Client: The target is BrxF, a P-loop-containing protein of the BREX-3 system from Coriobacteriia: MGRAISGRRYLRRRQASYPRPLFFCCELDGITDDAISMNVAIARRLADISPTLRSIRLESCFVSALTDLPEGVVIRDIDVLFNPAYKVDVVALLCSAYRKHHFDLVWPGRFEDSQLLYAVEGCQDYKAFDIDRYDITCIY

The starting design is a 78-residue minibinder: GNEEKQELVVAFQKKGKANPEKSEEFVKEFMETVKRDYGGDAEAIKFLIDLVQIIITNTKLKRLALKELKKLYNEVKN

In silico complex, binder last:
Amino acid sequence: MGRAISGRRYLRRRQASYPRPLFFCCELDGITDDAISMNVAIARRLADISPTLRSIRLESCFVSALTDLPEGVVIRDIDVLFNPAYKVDVVALLCSAYRKHHFDLVWPGRFEDSQLLYAVEGCQDYKAFDIDRYDITCIY
Amino acid sequence: GNEEKQELVVAFQKKGKANPEKSEEFVKEFMETVKRDYGGDAEAIKFLIDLVQIIITNTKLKRLALKELKKLYNEVKN
Repeated sequence: MGRAISGRRYLRRRQASYPRPLFFCCELDGITDDAISMNVAIARRLADISPTLRSIRLESCFVSALTDLPEGVVIRDIDVLFNPAYKVDVVALLCSAYRKHHFDLVWPGRFEDSQLLYAVEGCQDYKAFDIDRYDITCIY
Repeated sequence: GNEEKQELVVAFQKKGKANPEKSEEFVKEFMETVKRDYGGDAEAIKFLIDLVQIIITNTKLKRLALKELKKLYNEVKN
């Protein structure tokens, strides 16, 4: 079951146990401002792979980029994962990758009504993820 | 270097994702930069085509950018 907690409440209860990865949907000083941008690192790895194999190799390329970073790093800018050509559940991919290397993330979209939203409604890259389908925590 | 091209496309992605209604404007700006910095470099343009395929998520933005990049590539490679 997904959880949603306000940024203020999270700051008061940072030591509590939360389903991870944490999805930061708000700015939190000393946490989100130091997040490491990932688009370039992931794209670099995918550029070396045949276009027809990129969807299959997507998670491994993402995990490879993560393992260059410290455990527990906060990452951001993961738009590469949202390419409409990939038939992948991005939130599920993030949860799967978390088991291989621990991280939390700044969500590259909005959080509304228990949904993580990416891009603009009506566009082909628009995605909505019901957080109740995942074992994660969203901080709004 | 390749890092500079990667960062250019990432910045282009951020603009297009936030304001897809301005895709034509953003493609024009992107292509001005590409022509200025890489206009005689067929291999750089080929690499930019790959990066746009990988990084750009908005389908209109991607289609317009690829059209212009492929046109430029064909002009440069002769």

Where does it sit?

Consultant: It covers a nonpolar target patch of Val40, Ala43, Leu46 and Ala47, bordered by Arg44 and Arg54, and a polar region including Asp79, Asn83, Tyr118, Gln124 and Asp125. All structures and effects on binding here come from computation, not experiment.

Client: The first mutant swaps lysine 62 to leucine in binder helix 4, where the lysine hydrogen-bonds to target Asn83. Would that raise or lower binding?

Consultant: Neither; predicted binding is about unchanged. Leu62 has no lasting target contact, so the hydrogen bond seems dispensable. The starting design stays.

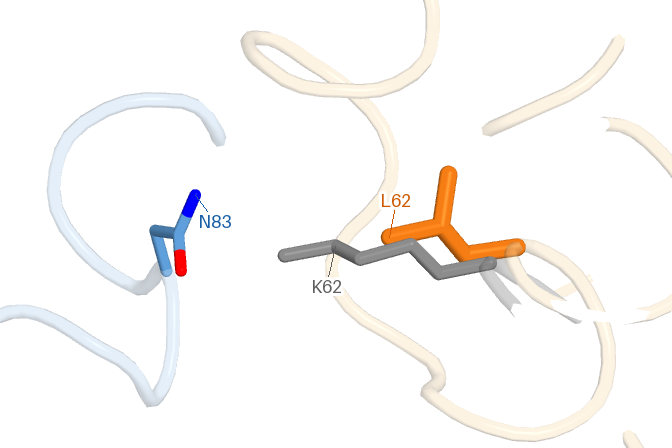
Lysine 62 to leucine beside target Asn83, with the old side chain gray, the new one orange and the target blue. Only one of the repeated predictions is pictured each time, with dashes for its possible hydrogen bonds; the text counts only contacts that most of the models share.

Client: Take glutamate 3 to tryptophan, aspartate 50 to glutamate and isoleucine 55 to lysine. Glu3 forms a salt bridge with target Arg44, Asp50 has no regular partner, and Ile55 rests against target Ala43. This mutant impairs recognition: true?

Consultant: True, predicted recognition is badly impaired, and no reliable binding position emerges. Putting a charge against nonpolar Ala43 may be costly, but the three effects cannot be separated.

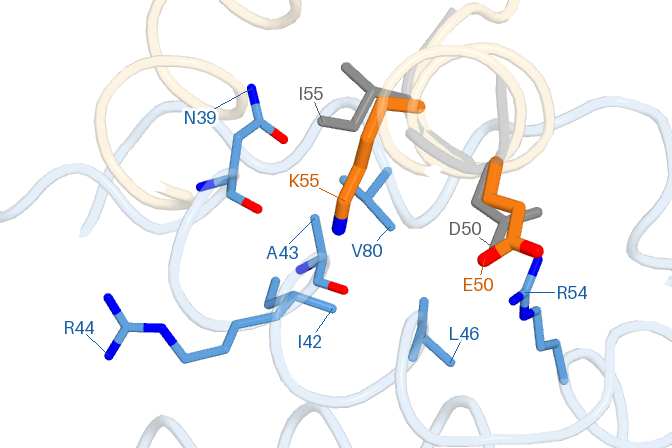
Isoleucine 55 to lysine and aspartate 50 to glutamate, overlaid on the earlier pose near target Ala43, Arg54 and Val80.

Client: Good or bad for binding: glutamate 75 to lysine, at a helix 4 position with no persistent target contact?

Consultant: Good, by prediction, and this mutant becomes the best design so far. Lys75 also lacks a steady partner, so the contacts don't explain the gain.

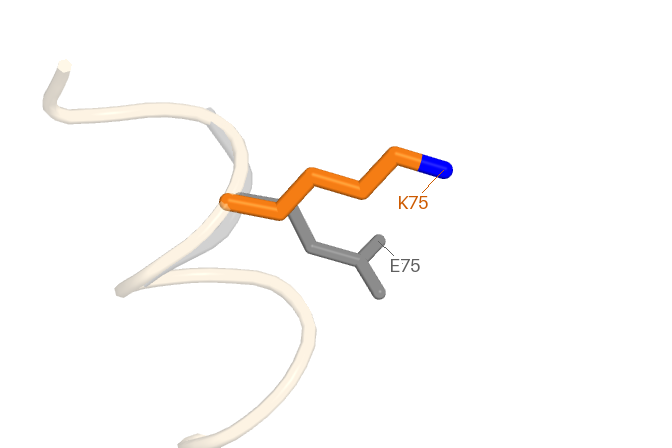
Glutamate 75 to lysine, with no target residue near enough to draw.

Client: Imagine adding glutamine 13 to asparagine, aspartate 50 to glutamate and asparagine 58 to aspartate. Gln13 hydrogen-bonds to target Asp79 and Tyr118, Asp50 now pairs with target Arg54, and Asn58 grazes target Cys123 and Asp125. How would affinity compare?

Consultant: Much lower affinity is expected. Glu50 keeps the salt bridge, but the shorter Asn13 hardly reaches Asp79, and Asp58 brings negative charge close to Asp125. Lost hydrogen bonds and repulsion may both contribute.

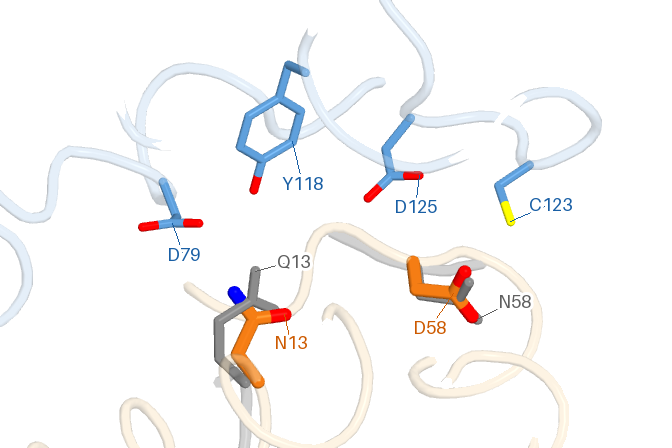
Glutamine 13 to asparagine and asparagine 58 to aspartate, with target Asp79, Tyr118, Cys123 and Asp125.

Client: Evaluate isoleucine 55 to valine, where helix 3 meets target Ala43: better binder, worse or equivalent?

Consultant: A worse binder, as modelled. Val55 touches target Asn39 and Val80 instead, and binder Gln53 loses its backbone hydrogen bond to target Asn83. Being one carbon smaller, valine may seat the helix differently.

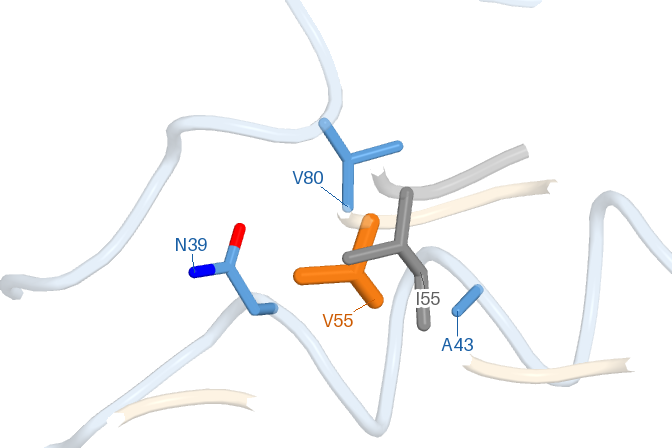
Isoleucine 55 to valine among target Asn39, Ala43 and Val80.

Client: Keep or toss glutamine 6 to histidine, lysine 14 to glutamine and asparagine 58 to leucine? Gln6 lies against target Val40, Lys14 skims target Asp77, and Asn58 brushes target Cys123 and Asp125.

Consultant: Toss; predicted binding worsens sharply. The mutant has no dependable placement, so contacts cannot identify the swap responsible.

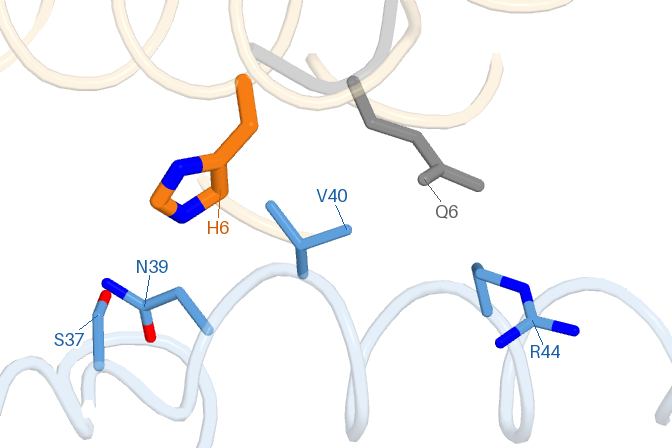
Glutamine 6 to histidine near target Ser37, Asn39, Val40 and Arg44.

Client: In helix 1, Lys17 forms a salt bridge with target Asp79, hydrogen-bonds to the target's Pro108 backbone and leans on its Tyr118. Would swapping lysine 17 to tyrosine raise or lower binding?

Consultant: Lower it greatly, the prediction says, with no convincing bound arrangement. The site probably needs lysine's flexible reach and positive tip, both of which tyrosine lacks.

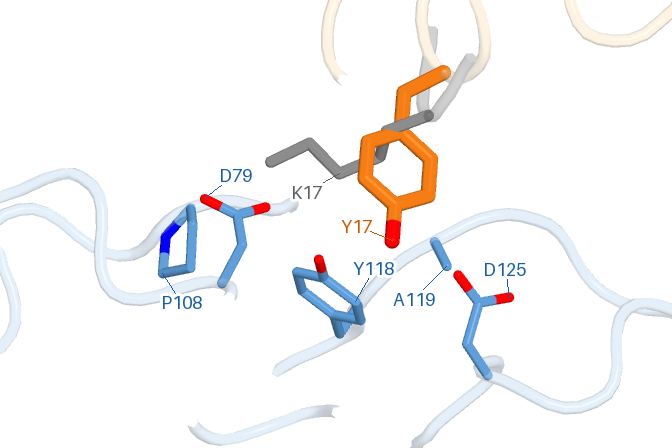
Lysine 17 to tyrosine, overlaid on the earlier pose near target Asp79, Pro108 and Tyr118.

Client: Binder loop residue Thr57 touches target Phe82 and hydrogen-bonds to target Asp125. Swapping threonine 57 to arginine would impair recognition: true?

Consultant: True, computed recognition suffers severely, and the binder's position becomes uncertain. Although arginine could pair with aspartate, it is probably too long for a space that suits a small hydroxyl side chain.

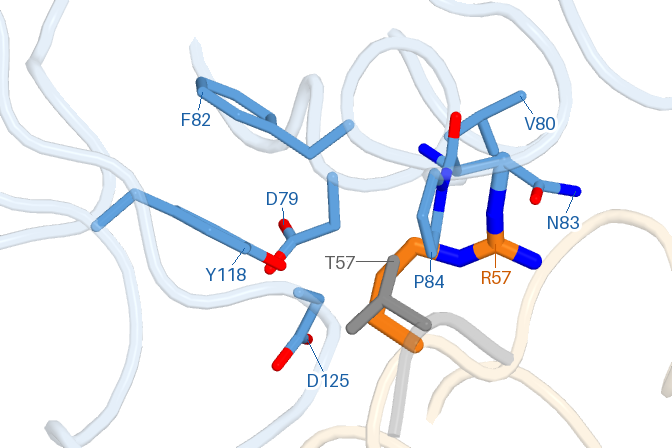
Threonine 57 to arginine near target Asp79, Phe82, Asn83 and Asp125.

Client: Good or bad: glutamate 7 to lysine, phenylalanine 12 to leucine and asparagine 19 to aspartate? Glu7 just reaches target Val40; the others, in helix 1 and the following loop, have no stable target contact.

Consultant: Good; predicted binding improves, and all three join Lys75 in the best design so far. Their own contacts stay as they were, while binder Gln6 gains contact with target Arg44. The benefit may be indirect, and no single swap can claim it.

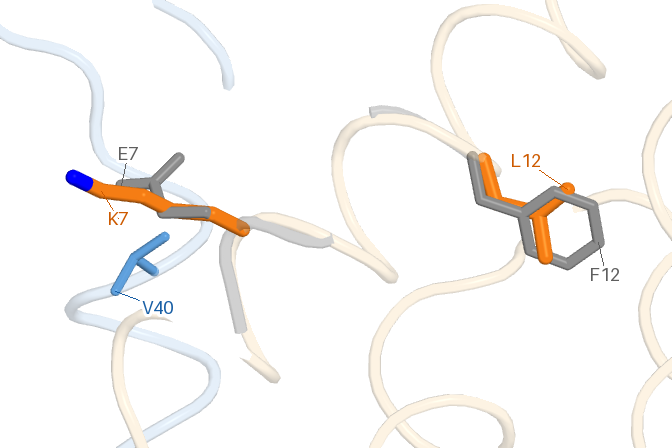
Glutamate 7 to lysine and phenylalanine 12 to leucine, with target Val40.

Client: Imagine isoleucine 54 to aspartate, asparagine 58 to leucine and threonine 59 to histidine. Binder Ile54 nestles among target Ala43, Leu46, Ala47 and Arg54; Asn58 grazes target Cys123 and Asp125; Thr59 hydrogen-bonds to target Gln124. How would affinity compare?

Consultant: Far lower predicted affinity than the best design so far, with no trustworthy pose. Burying aspartate in the nonpolar patch is a plausible cause, though the other swaps may contribute.

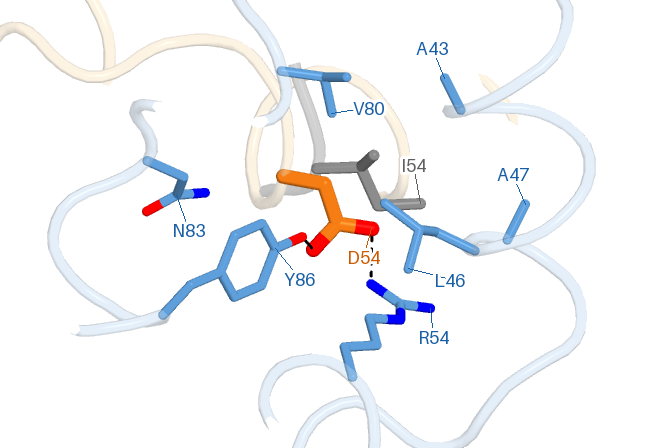
Isoleucine 54 to aspartate near target Ala43, Leu46, Ala47 and Arg54.

Client: Evaluate glutamine 6 to isoleucine, where helix 1 lies against target Val40 and Arg44: better, worse or equivalent?

Consultant: A far better binder, by prediction, and now the best design so far. Ile6 touches the same residues, but its hydrocarbon side chain probably suits valine and arginine's nonpolar stem better. Binder Glu3 also regains its salt bridge with target Arg44, and binder Thr57 adds contact with target Asn83.

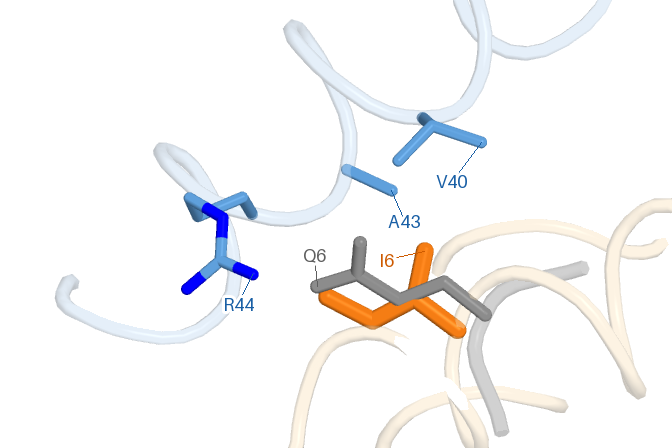
Glutamine 6 to isoleucine beside target Val40, Ala43 and Arg44.

Client: Keep or toss lysine 17 to methionine, aspartate 50 to proline and isoleucine 54 to valine? Lys17 and Asp50 pair with target Asp79 and Arg54 respectively, and Ile54 covers the nonpolar patch.

Consultant: Toss; modelled binding falls steeply. Met17 touches target Tyr118 and Ala119, and Pro50 meets target Ala47, which Val54 no longer reaches. Both salt bridges vanish, and binder Val10 and Phe47 lose their packing. Those losses probably add up, and proline may also distort helix 3.

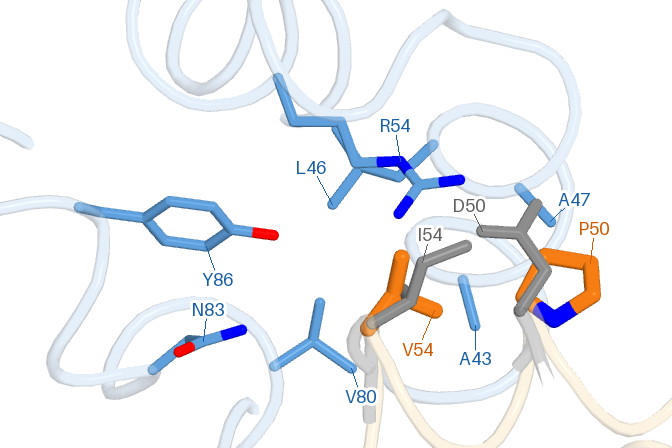
Isoleucine 54 to valine and aspartate 50 to proline near target Ala43, Leu46, Ala47 and Arg54.

Client: Consider isoleucine 6 to tryptophan, aspartate 50 to tryptophan and threonine 57 to histidine. Ile6 contacts target Val40 and Arg44, Asp50 target Arg54, and Thr57 target Phe82, Asn83 and Asp125. Would binding rise or fall?

Consultant: It is expected to fall a long way, with no clear way for the mutant to sit. Three bulky rings may crowd the interface, though their individual shares are unknown.

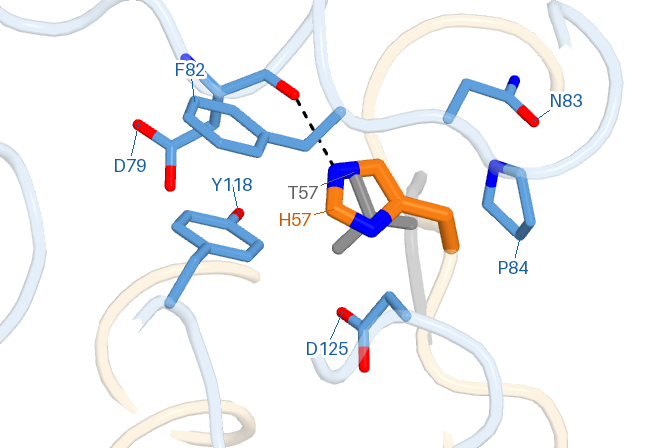
Threonine 57 to histidine near target Phe82, Asn83 and Asp125.

Client: Take isoleucine 54 to serine, isoleucine 55 to tyrosine and threonine 59 to lysine. Ile54 occupies the nonpolar patch, Ile55 touches target Ala43 and Val80, and Thr59 hydrogen-bonds to target Gln124. Recognition would suffer: true?

Consultant: True, and heavily so in the prediction. Ser54 makes backbone hydrogen bonds to target Asn83 and Tyr86 but loses target Ala43, Leu46 and Ala47. Tyr55 adds target Asn39, and Lys59 touches Gln124 without the hydrogen bond. The new contacts apparently cannot offset what is lost.

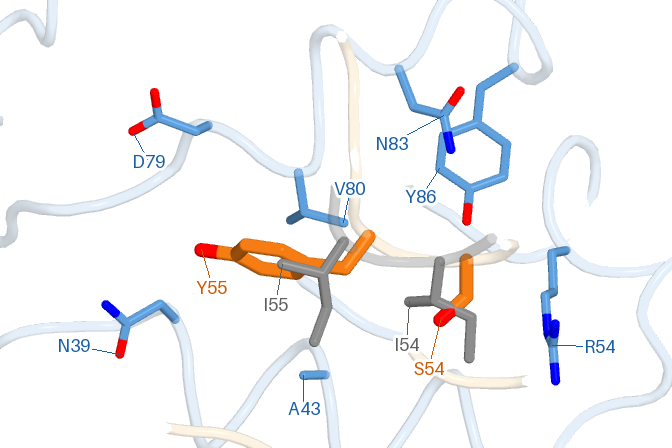
Isoleucine 54 to serine and isoleucine 55 to tyrosine near target Ala43, Val80, Asn83 and Tyr86.

Client: Good or bad: aspartate 50 to glutamate alone, at helix 3's salt bridge with target Arg54?

Consultant: Neither; computed binding holds steady, so Asp50 stays. Glu50 keeps the bridge and lies along Arg54. Either acid seems to serve, which points to the other swaps in the earlier mutants containing Glu50.

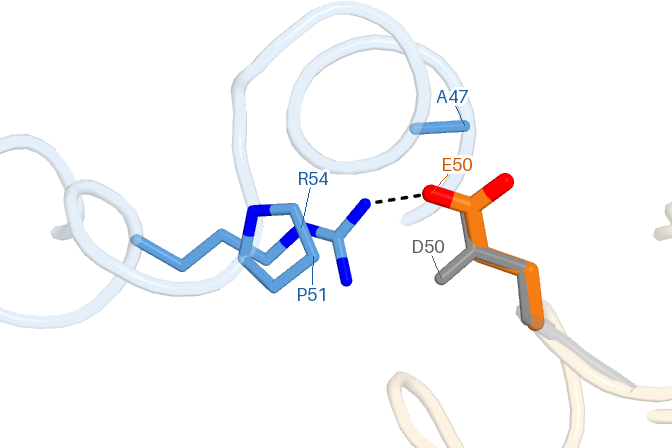
Aspartate 50 to glutamate with target Ala47, Pro51 and Arg54.

Client: Imagine only glutamate 3 to serine, at helix 1's salt bridge with target Arg44. How would affinity compare?

Consultant: Predicted affinity is comparable, and Glu3 remains. Ser3 hydrogen-bonds to Arg44, so a neutral polar partner appears sufficient.

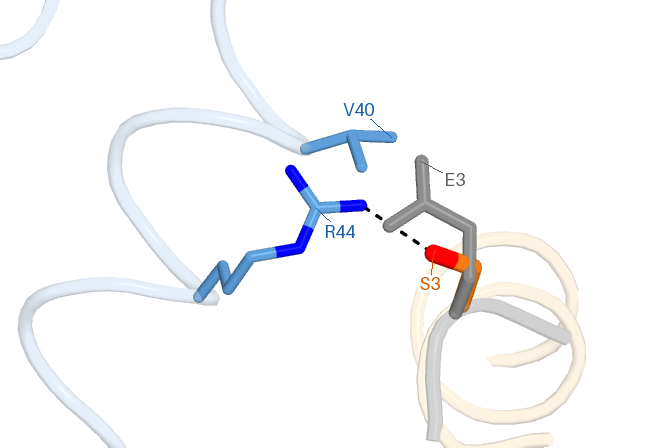
Glutamate 3 to serine beside target Val40 and Arg44.

Client: Evaluate threonine 59 to leucine in helix 4, where the threonine touches and hydrogen-bonds to target Gln124: better, worse or equivalent?

Consultant: Equivalent, as modelled, so Thr59 stays. Leu59 still rests against Gln124, suggesting that the hydrogen bond is optional or that contacts gained elsewhere compensate.

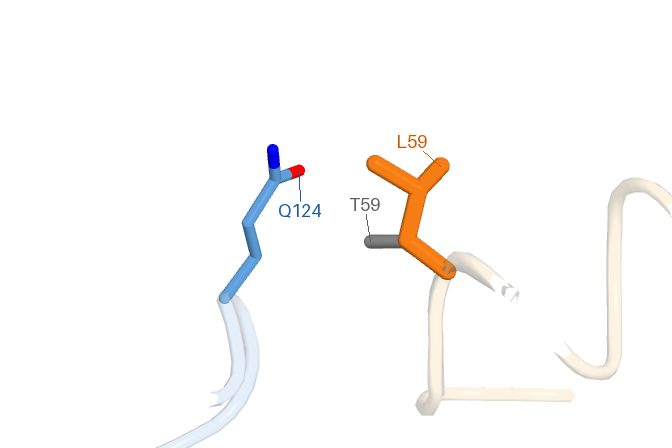
Threonine 59 to leucine beside target Gln124.

Client: Which design is best overall?

Consultant: The one combining glutamine 6 to isoleucine, glutamate 7 to lysine, phenylalanine 12 to leucine, asparagine 19 to aspartate and glutamate 75 to lysine. Its interface is confidently modelled, and it is predicted to bind far better than the start: GNEEKIKLVVALQKKGKADPEKSEEFVKEFMETVKRDYGGDAEAIKFLIDLVQIIITNTKLKRLALKELKKLYNKVKN

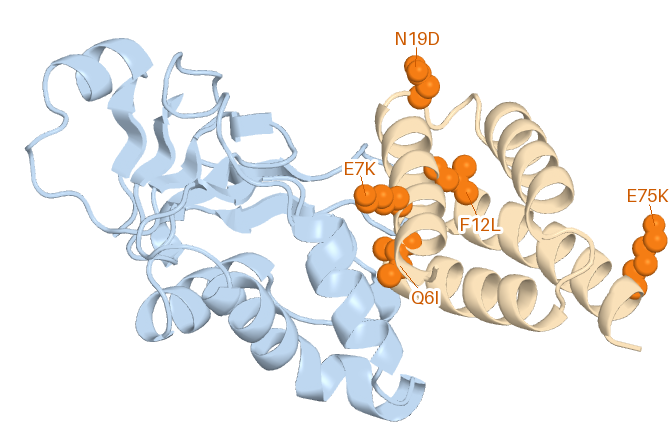
The final complex, with the target pale blue, the binder pale orange and side chains that differ from the start as orange spheres.

Client: So what does this target want from a binder?

Consultant: The predictions favor branched nonpolar side chains on the target's helical patch: binder Ile6 against Val40 and Arg44, binder Ile54 against Ala43, Leu46 and Ala47, and binder Ile55 against Ala43 and Val80. In the polar region, they favor a long, positive Lys17 at target Asp79, a small, hydroxyl-bearing Thr57 at target Asp125, and a Gln13 long enough to reach target Tyr118. The evidence for Ile54 and Gln13 comes only from combined swaps.

Binder positions 3, 50, 59 and 62 each tolerate the single swap tried. The predictions argue against shortening Ile55, replacing Lys17 with a ring or putting bulk at position 57. More tentatively, they discourage a polar side chain at binder position 54 and an acid beside target Asp125.